A nanobody against the peptidase ImmA

ImmA is a zinc-dependent peptidase of the M78 family, here from Rhizobiaceae, and the sequence used may cover only one domain. The site is mostly helical, with adjoining loops, and mixes nonpolar side chains with charged ones, chiefly arginines.

Target sequence: MLDEWGTIKSGMNLLPVDVAAIITRLGILYREEPMPREQSGYFRKQGSFFEIGVNSLESPQRKRFTAAHELGHYVLHRDMLEEGEHFDRLFGAAAKANPAYPFAPLHEIQANRFAADILMPADRVIQDFRQLEDLAGVAARYGVSRRAMRIRLESLGQLVPLD

Starting nanobody: QVQLVESGGGLVQAGDSLRLACAASGITDIIYYTGWFRQAPGKEREYIARIMRSSGITYYADSVKGRYTISRDNAKNTAYLQMNSLKPEDTANYYCAAFSDFDLFDDELIPDYWGQGTQVTVSS

Computed backbone of the complex, before any changes:
């Protein structure tokens, strides 16, 4: 029998990580639906269950990262939601103006770090980067943007050549 | 929100050194990079350097490599630009910038916050 973290880790064995499968296995409702261009997704409490939505109009890389980010809120912050509350994930200028209600900016940092940890596991990504020496190639293998992979590698102390 | 305030600019002679500081306030934990840009009269804003808040890894534009050093003190939420061997062509308004975009999906590295600038004038 796997606990919550064991379920998440068991889903991290293949690349790109299938976050939707992890979400579903945890008993969280997962939906993809069209949303305004400024909205990447949402995390919601409804009755006895939680729901994660991602904007179906986004790229596979954005949807994967959004799903992982919202899963981070489930794991780390779900007790902060009242019944019927939800949190919309915003992009760009809208995110800077209203970054995440009911969550504080620190909670958003924690959710981003969680997403990075499950999508780009530290030991594996360092090994692959040293072997490939190709940012675009490693980013593609992990199903993330080049920017996300660069930030991850640099946060892990790796020097990434400028393109 | 994040606010950035530059200091340390002034008038110096060619060959002199200056140290600029960029103090960040507000929700500074969201900052991934702090960087420096400059704008000479009649020119476009030019990227100079950046430092990653967490790891301290630095990047420099070729135009200043070897003469400028960026550093940070996370306890003070302050980044520094040490400028050595200054030349008249380094005369510019120097801007601090912060990169804190929560959306990590874009491939462009664009600053989210800017300071007001501090003037550096290097006389020959």
């Amino acid at each position: 029998m796997l606990d919550e973290w064991g379920t998440i880790k068991s889903g991290m064995n293949l690349l790109p990580v299938d976050v939707a499968a992890i979400i579903t296995r945890l008993g969280i409702l997962y939906r993809e639906e069209p949303m305004p261009r400024e909205q990447s997704g949402y995390f919601r409490k409804q009755g006895s269950f939680f729901e994660i939505g991602v904007n179906s109009l986004e790229s596979p890389q954005r949807k994967r990262f959004t799903a992982a980010h919202e899963l981070g809120h489930y794991v780390l912050h779900r007790d902060m939601l009242e019944e019927g509350e939800h949190f919309d994930r915003l992009f760009g200028a809208a995110a800077k103006a209203n970054p995440a209600y009911p969550f504080a900016p620190l909670h958003e940092i924690q959710a981003n770090r969680f997403a990075a940890d499950i999508l780009m596991p530290a030991d594996r990504v360092i090994q692959d980067f040293r072997q490939l020496e190709d940012l675009a190639g490693v980013a593609a293998r992990y199903g993330v943007s080049r920017r996300a992979m660069r930030i991850r590698l640099e946060s892990l102390g790796q020097l990434v050549p400028l393109d | 929100q994040v606010q950035l305030v530059e200091s340390g600019g002034g008038l110096v002679q060619a060959g002199d050194s200056l140290r600029l500081a960029c103090a960040a306030s507000g929700i500074t934990d969201i900052i991934y990079y702090t960087g420096w840009f400059r704008q000479a009269p009649g020119k476009e804003r030019e990227y100079i350097a950046r430092i990653m808040r967490s790891s301290g890894i630095t990047y420099y534009a070729d135009s200043v490599k070897g003469r400028y050093t960026i550093s940070r003190d996370n306890a003070k939420n302050t980044a520094y630009l040490q400028m050595n061997s200054l030349k008249p062509e380094d005369t510019a308004n120097y801007y601090c910038a912060a990169f804190s975009d929560f959306d990590l999906f874009d491939d462009e590295l664009i600053p989210d916050y800017w300071g007001q600038g501090t003037q550096v004038t290097v006389s020959s």

Numbering runs sequentially along each chain and follows no antibody scheme. All structures and effects on binding are computed predictions, not measurements.

At the outset, the binder's CDR1 loop touches target P105, I109, I151 and E154. CDR2 lies around target E154, while CDR3 reaches target R62, F65, F91 and R147. Each round modifies the current lead, initially the starting nanobody, and is judged against it.

The first round makes Y32L in CDR1, where tyrosine rests against target I151. The change is predicted to strengthen binding and is kept. Leucine holds the same contact, and the backbone of binder D101 gains a hydrogen bond to target N112, although binder Y33 leaves I151. A smaller nonpolar side chain may let the neighboring loops settle better.

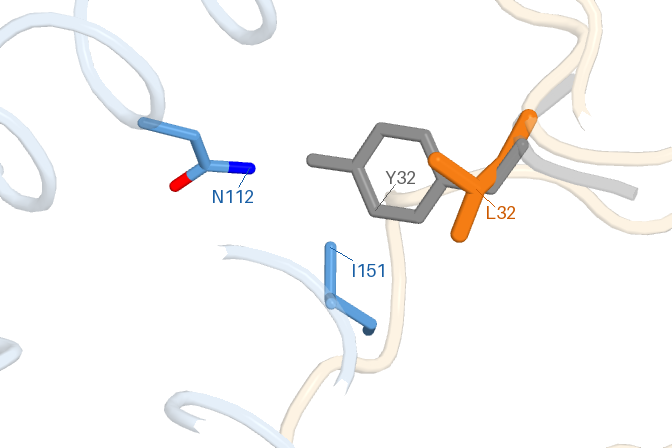
Y32L near target N112 and I151, with the old side chain gray, the new one orange and target residues blue. These views use one predicted model apiece and draw its polar contacts as dashes; a bond that most other predictions lack is treated as absent in the text.

Next, L32P replaces that leucine on target I151. The result is a predicted loss. Proline makes no lasting contact, the binder shifts, and its Y33 loses a hydrogen bond to target E154. Both the missing packing and proline's constrained backbone could contribute.

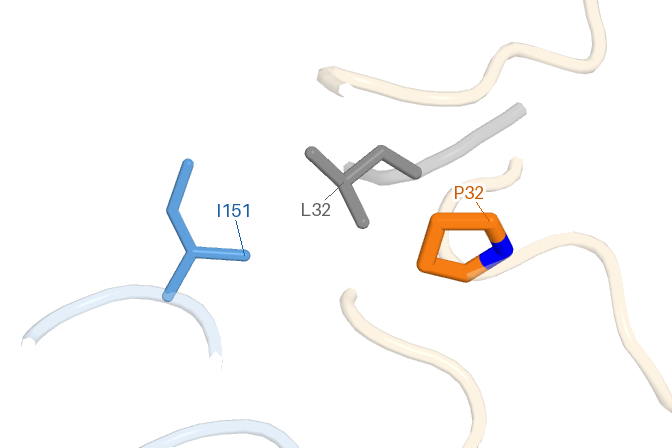
L32P beside target I151.

L32N exchanges the same leucine, against target I151, for an amide of similar size. This is expected to hurt. Asparagine only grazes I151, suggesting that a polar group is a poor partner for this hydrocarbon surface.

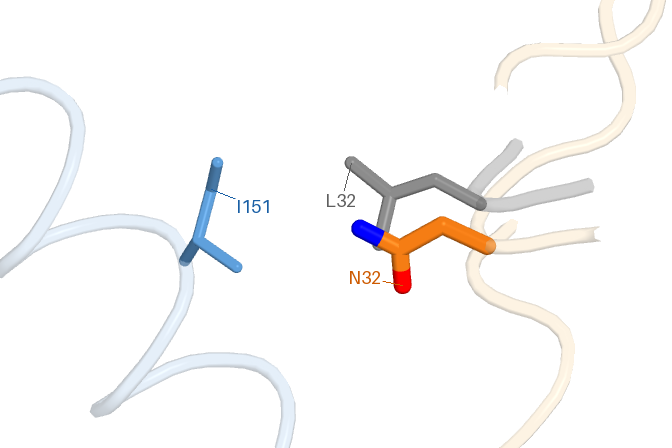
L32N beside target I151.

Elsewhere in CDR1, I30L alters an isoleucine lying on target P105 and I109. It brings a predicted gain and joins the current lead. Leucine contacts target L106 and I109, while target R113 gains a hydrogen bond to the backbone of binder D29 and a salt bridge to binder D101. Moving the side chain's branch outward may seat the loop better along this helix.

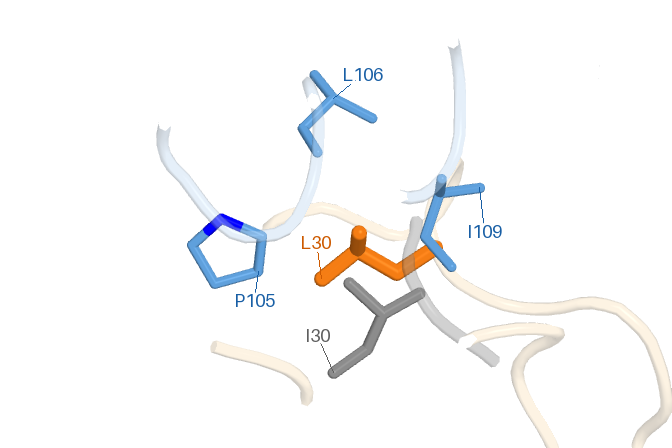
I30L with target P105, L106 and I109.

In CDR2, I57L makes the same exchange at a residue touching target E154, G157 and L159. It is predicted to weaken binding greatly. Leucine keeps E154 and L159 but loses G157, and some CDR1 contacts lapse too. Since the two side chains are isomers, shape is the likely cause.

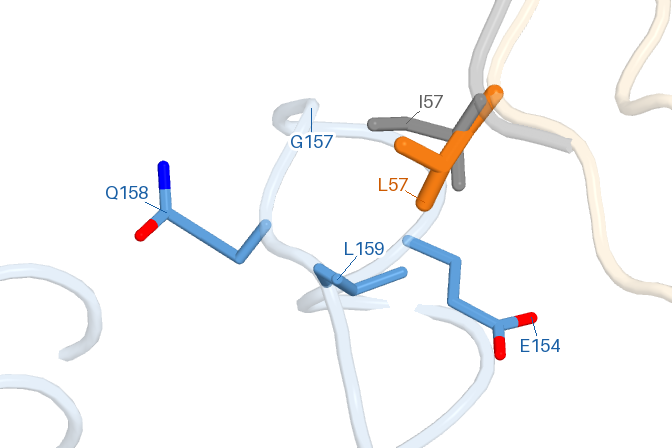
I57L with target E154, G157, Q158 and L159.

The following round pairs L30D with L104F. Binder L30 lies on target L106 and I109, while L104, in CDR3, touches target F65 and N112 and hydrogen-bonds through its backbone to S145. The predicted loss is large, and the variant cannot be placed reliably on the target. A charge on a nonpolar patch or an oversized ring could be responsible, but their effects cannot be separated.

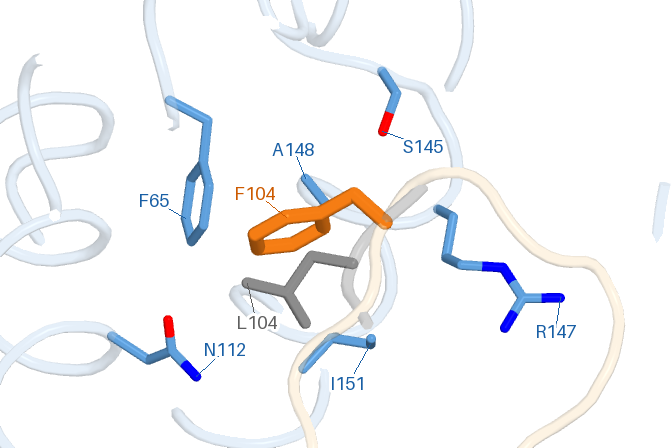
L104F among target F65, N112, S145 and A148.

S55Y changes a CDR2 serine that touches target S155 and hydrogen-bonds to the backbone of E154. It is expected to hurt severely. No dependable bound arrangement emerges, perhaps because a ring cannot fit where the small serine approaches the target's main chain.

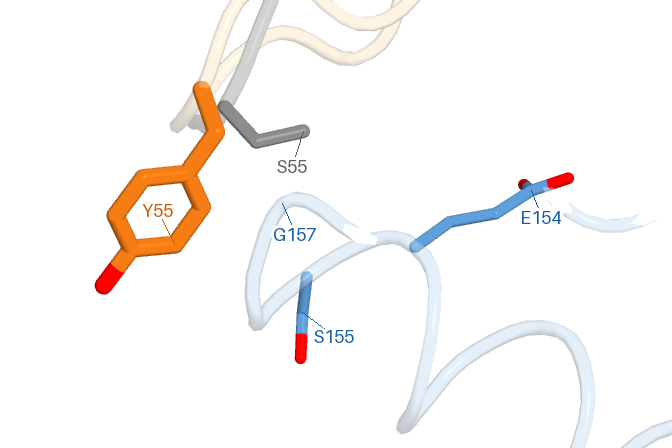
S55Y laid onto the earlier design's pose, near target E154, S155 and G157.

L32Q returns to the leucine resting on target I151. It is predicted to weaken binding sharply. Glutamine hardly meets I151, and binder D29 and L30 lose contacts with target R113 and L106, respectively. As with asparagine, polarity seems ill suited here.

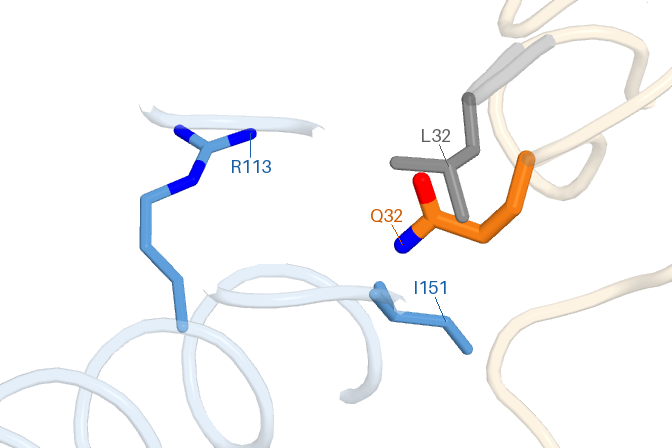
L32Q with target R113 and I151.

I27Y and D106E come together, replacing a CDR1 isoleucine on target L106 and a CDR3 aspartate that just brushes target R147. The pair gives a predicted loss. Tyrosine keeps the L106 contact, and the backbones of binder E106 and D107 bond to R147. However, binder D103 loses its own bond to R147, and F102 leaves target P105 and I109. These losses may outweigh the new bonds, though neither change can be singled out.

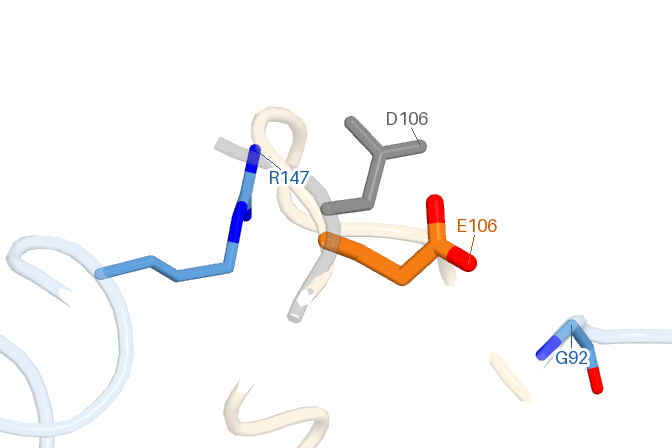
D106E near target G92 and R147.

Y59L replaces a CDR2 tyrosine lying against target L162. Predicted binding is essentially unchanged, and the current lead keeps tyrosine. Leucine preserves the L162 contact, which may be enough here, although some polar contacts elsewhere disappear.

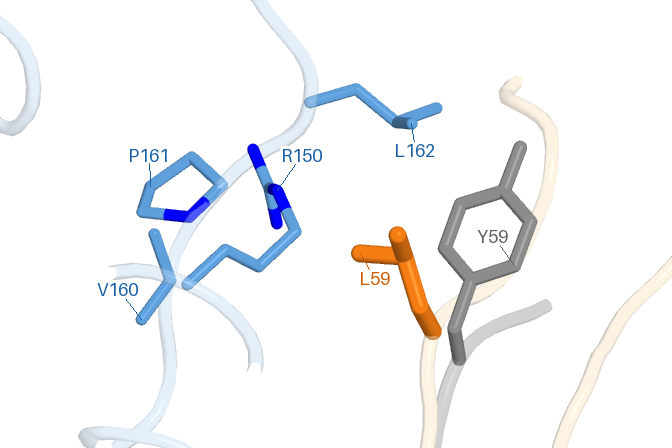
Y59L with target R150, V160, P161 and L162.

In CDR3, D101V alters an aspartate that touches target I109, forms a salt bridge with R113 and bonds through its backbone to N112. The change is expected to hurt. Valine finds no stable contact with the target, suggesting that the charge helps hold this part of the loop against the helix.

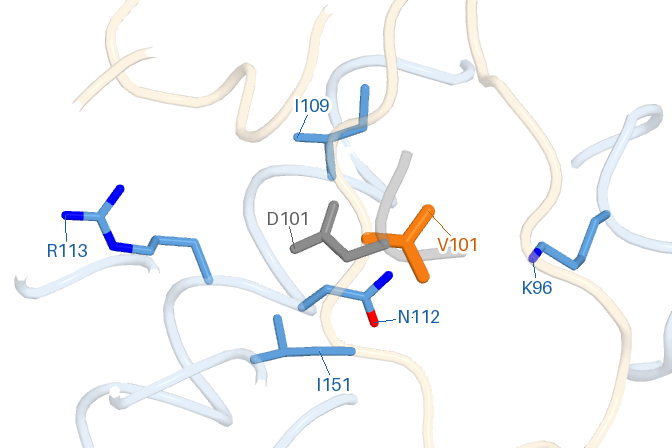
D101V near target I109, N112 and R113.

Another round combines D29E in CDR1 with I110T in CDR3. The aspartate's backbone bonds to target R113, and the isoleucine only skims target R147. The predicted gain is large, and both changes enter the current lead. Glutamate keeps the backbone bond and reaches target L106, while threonine hydrogen-bonds to target K96. Binder D103 also gains contacts with target F91, G92 and A95. Longer reach and a new hydroxyl may both help, but neither change is tested alone.

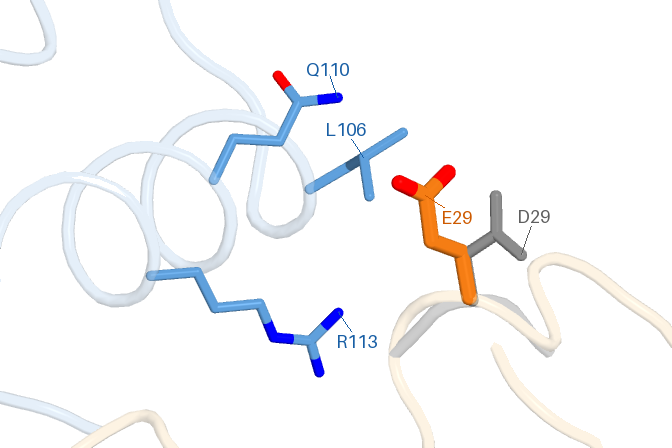
D29E with target L106, Q110 and R113.

D101Q and L109W then replace the aspartate engaging target I109, N112 and R113 and a CDR3 leucine on target R147. Together they are predicted to weaken binding. Tryptophan spans target R147 and R150, but glutamine retains only I109, and binder E29 loses its bond to R113. The added aromatic surface apparently fails to offset the lost polar contacts.

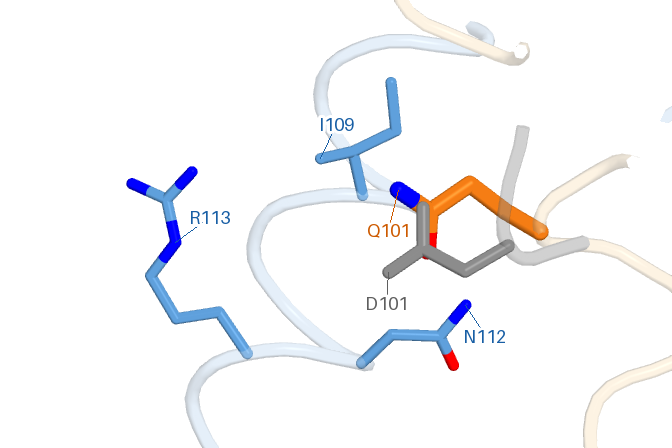
D101Q with target I109, N112 and R113.

I27W and D101F put aromatic rings in place of the isoleucine on target L106 and the aspartate paired with target R113. A large predicted loss follows. Tryptophan lies on target P105 instead, phenylalanine touches only I109, and binder F102 loses its backbone bond to target N112. This again fits a preference for aspartate at 101, though the tryptophan may share the blame.

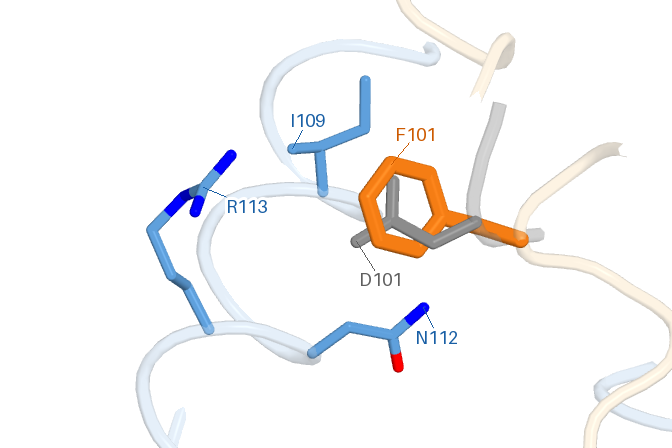
D101F with target I109, N112 and R113.

I27E and M52V change the isoleucine on target L106 and a CDR2 methionine spanning target I151, E154 and S155. The pair is expected to hurt greatly. Glutamate still touches L106, but valine reaches only E154. The binder shifts, and its S55 loses the bond to the target backbone. Methionine's length may brace CDR2, although the new charge at 27 could also matter.

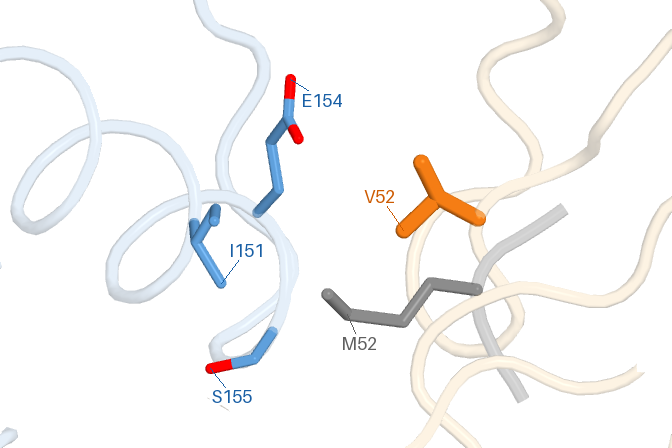
M52V with target I151, E154 and S155.

D103E and D106L alter CDR3 aspartates whose backbones bond to target R147. Binder D103 also touches target F91 and A95 and bonds to the backbone of G92. The changes are predicted to weaken binding greatly. Leucine keeps its bond to R147, but glutamate retains only G92, and binder E29 and D101 lose their bonds to target R113. The longer acid may fit poorly, or removing a charge near arginines may be costly.

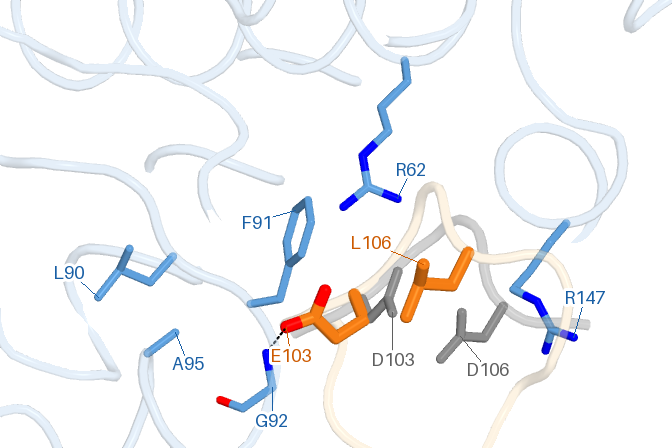
D103E and D106L near target F91, G92, A95 and R147.

The best design overall carries D29E, I30L, Y32L and I110T. Its interface is modelled with confidence, and its predicted gain over the start is large.

Final nanobody: QVQLVESGGGLVQAGDSLRLACAASGITELILYTGWFRQAPGKEREYIARIMRSSGITYYADSVKGRYTISRDNAKNTAYLQMNSLKPEDTANYYCAAFSDFDLFDDELTPDYWGQGTQVTVSS

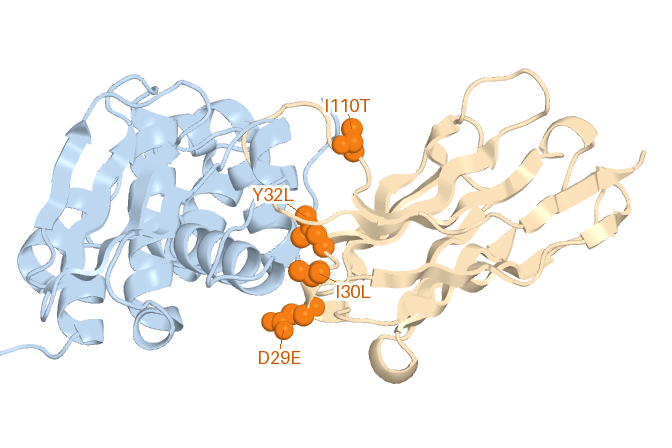
The final complex, with the target pale blue, the binder pale orange and side chains that differ from the start as orange spheres.

The predictions favor a binder with closely fitted aliphatic side chains: L30 on target P105, L106 and I109, L32 on target I151, and I57 against target G157 and L159. Around target E154 they favor the small S55 and probably the long M52, while position 59 accepts leucine in the one setting tried. In CDR3, binder L104 and F105 cover target F65, D101 pairs with target R113, D103 fits against target F91 and G92, and the loop's backbone holds target R147. Binder E29 and T110, reaching target L106 and K96, are favored as a pair.

The predictions argue against proline or amides at binder position 32, leucine at 57, a bulky ring at 55 and removal of the acid at 101. Aspartate at 30, phenylalanine at 104 and the replacements tried at 27, 52, 103, 106 and 109 also call for caution, though they are disfavored only in combination with another change.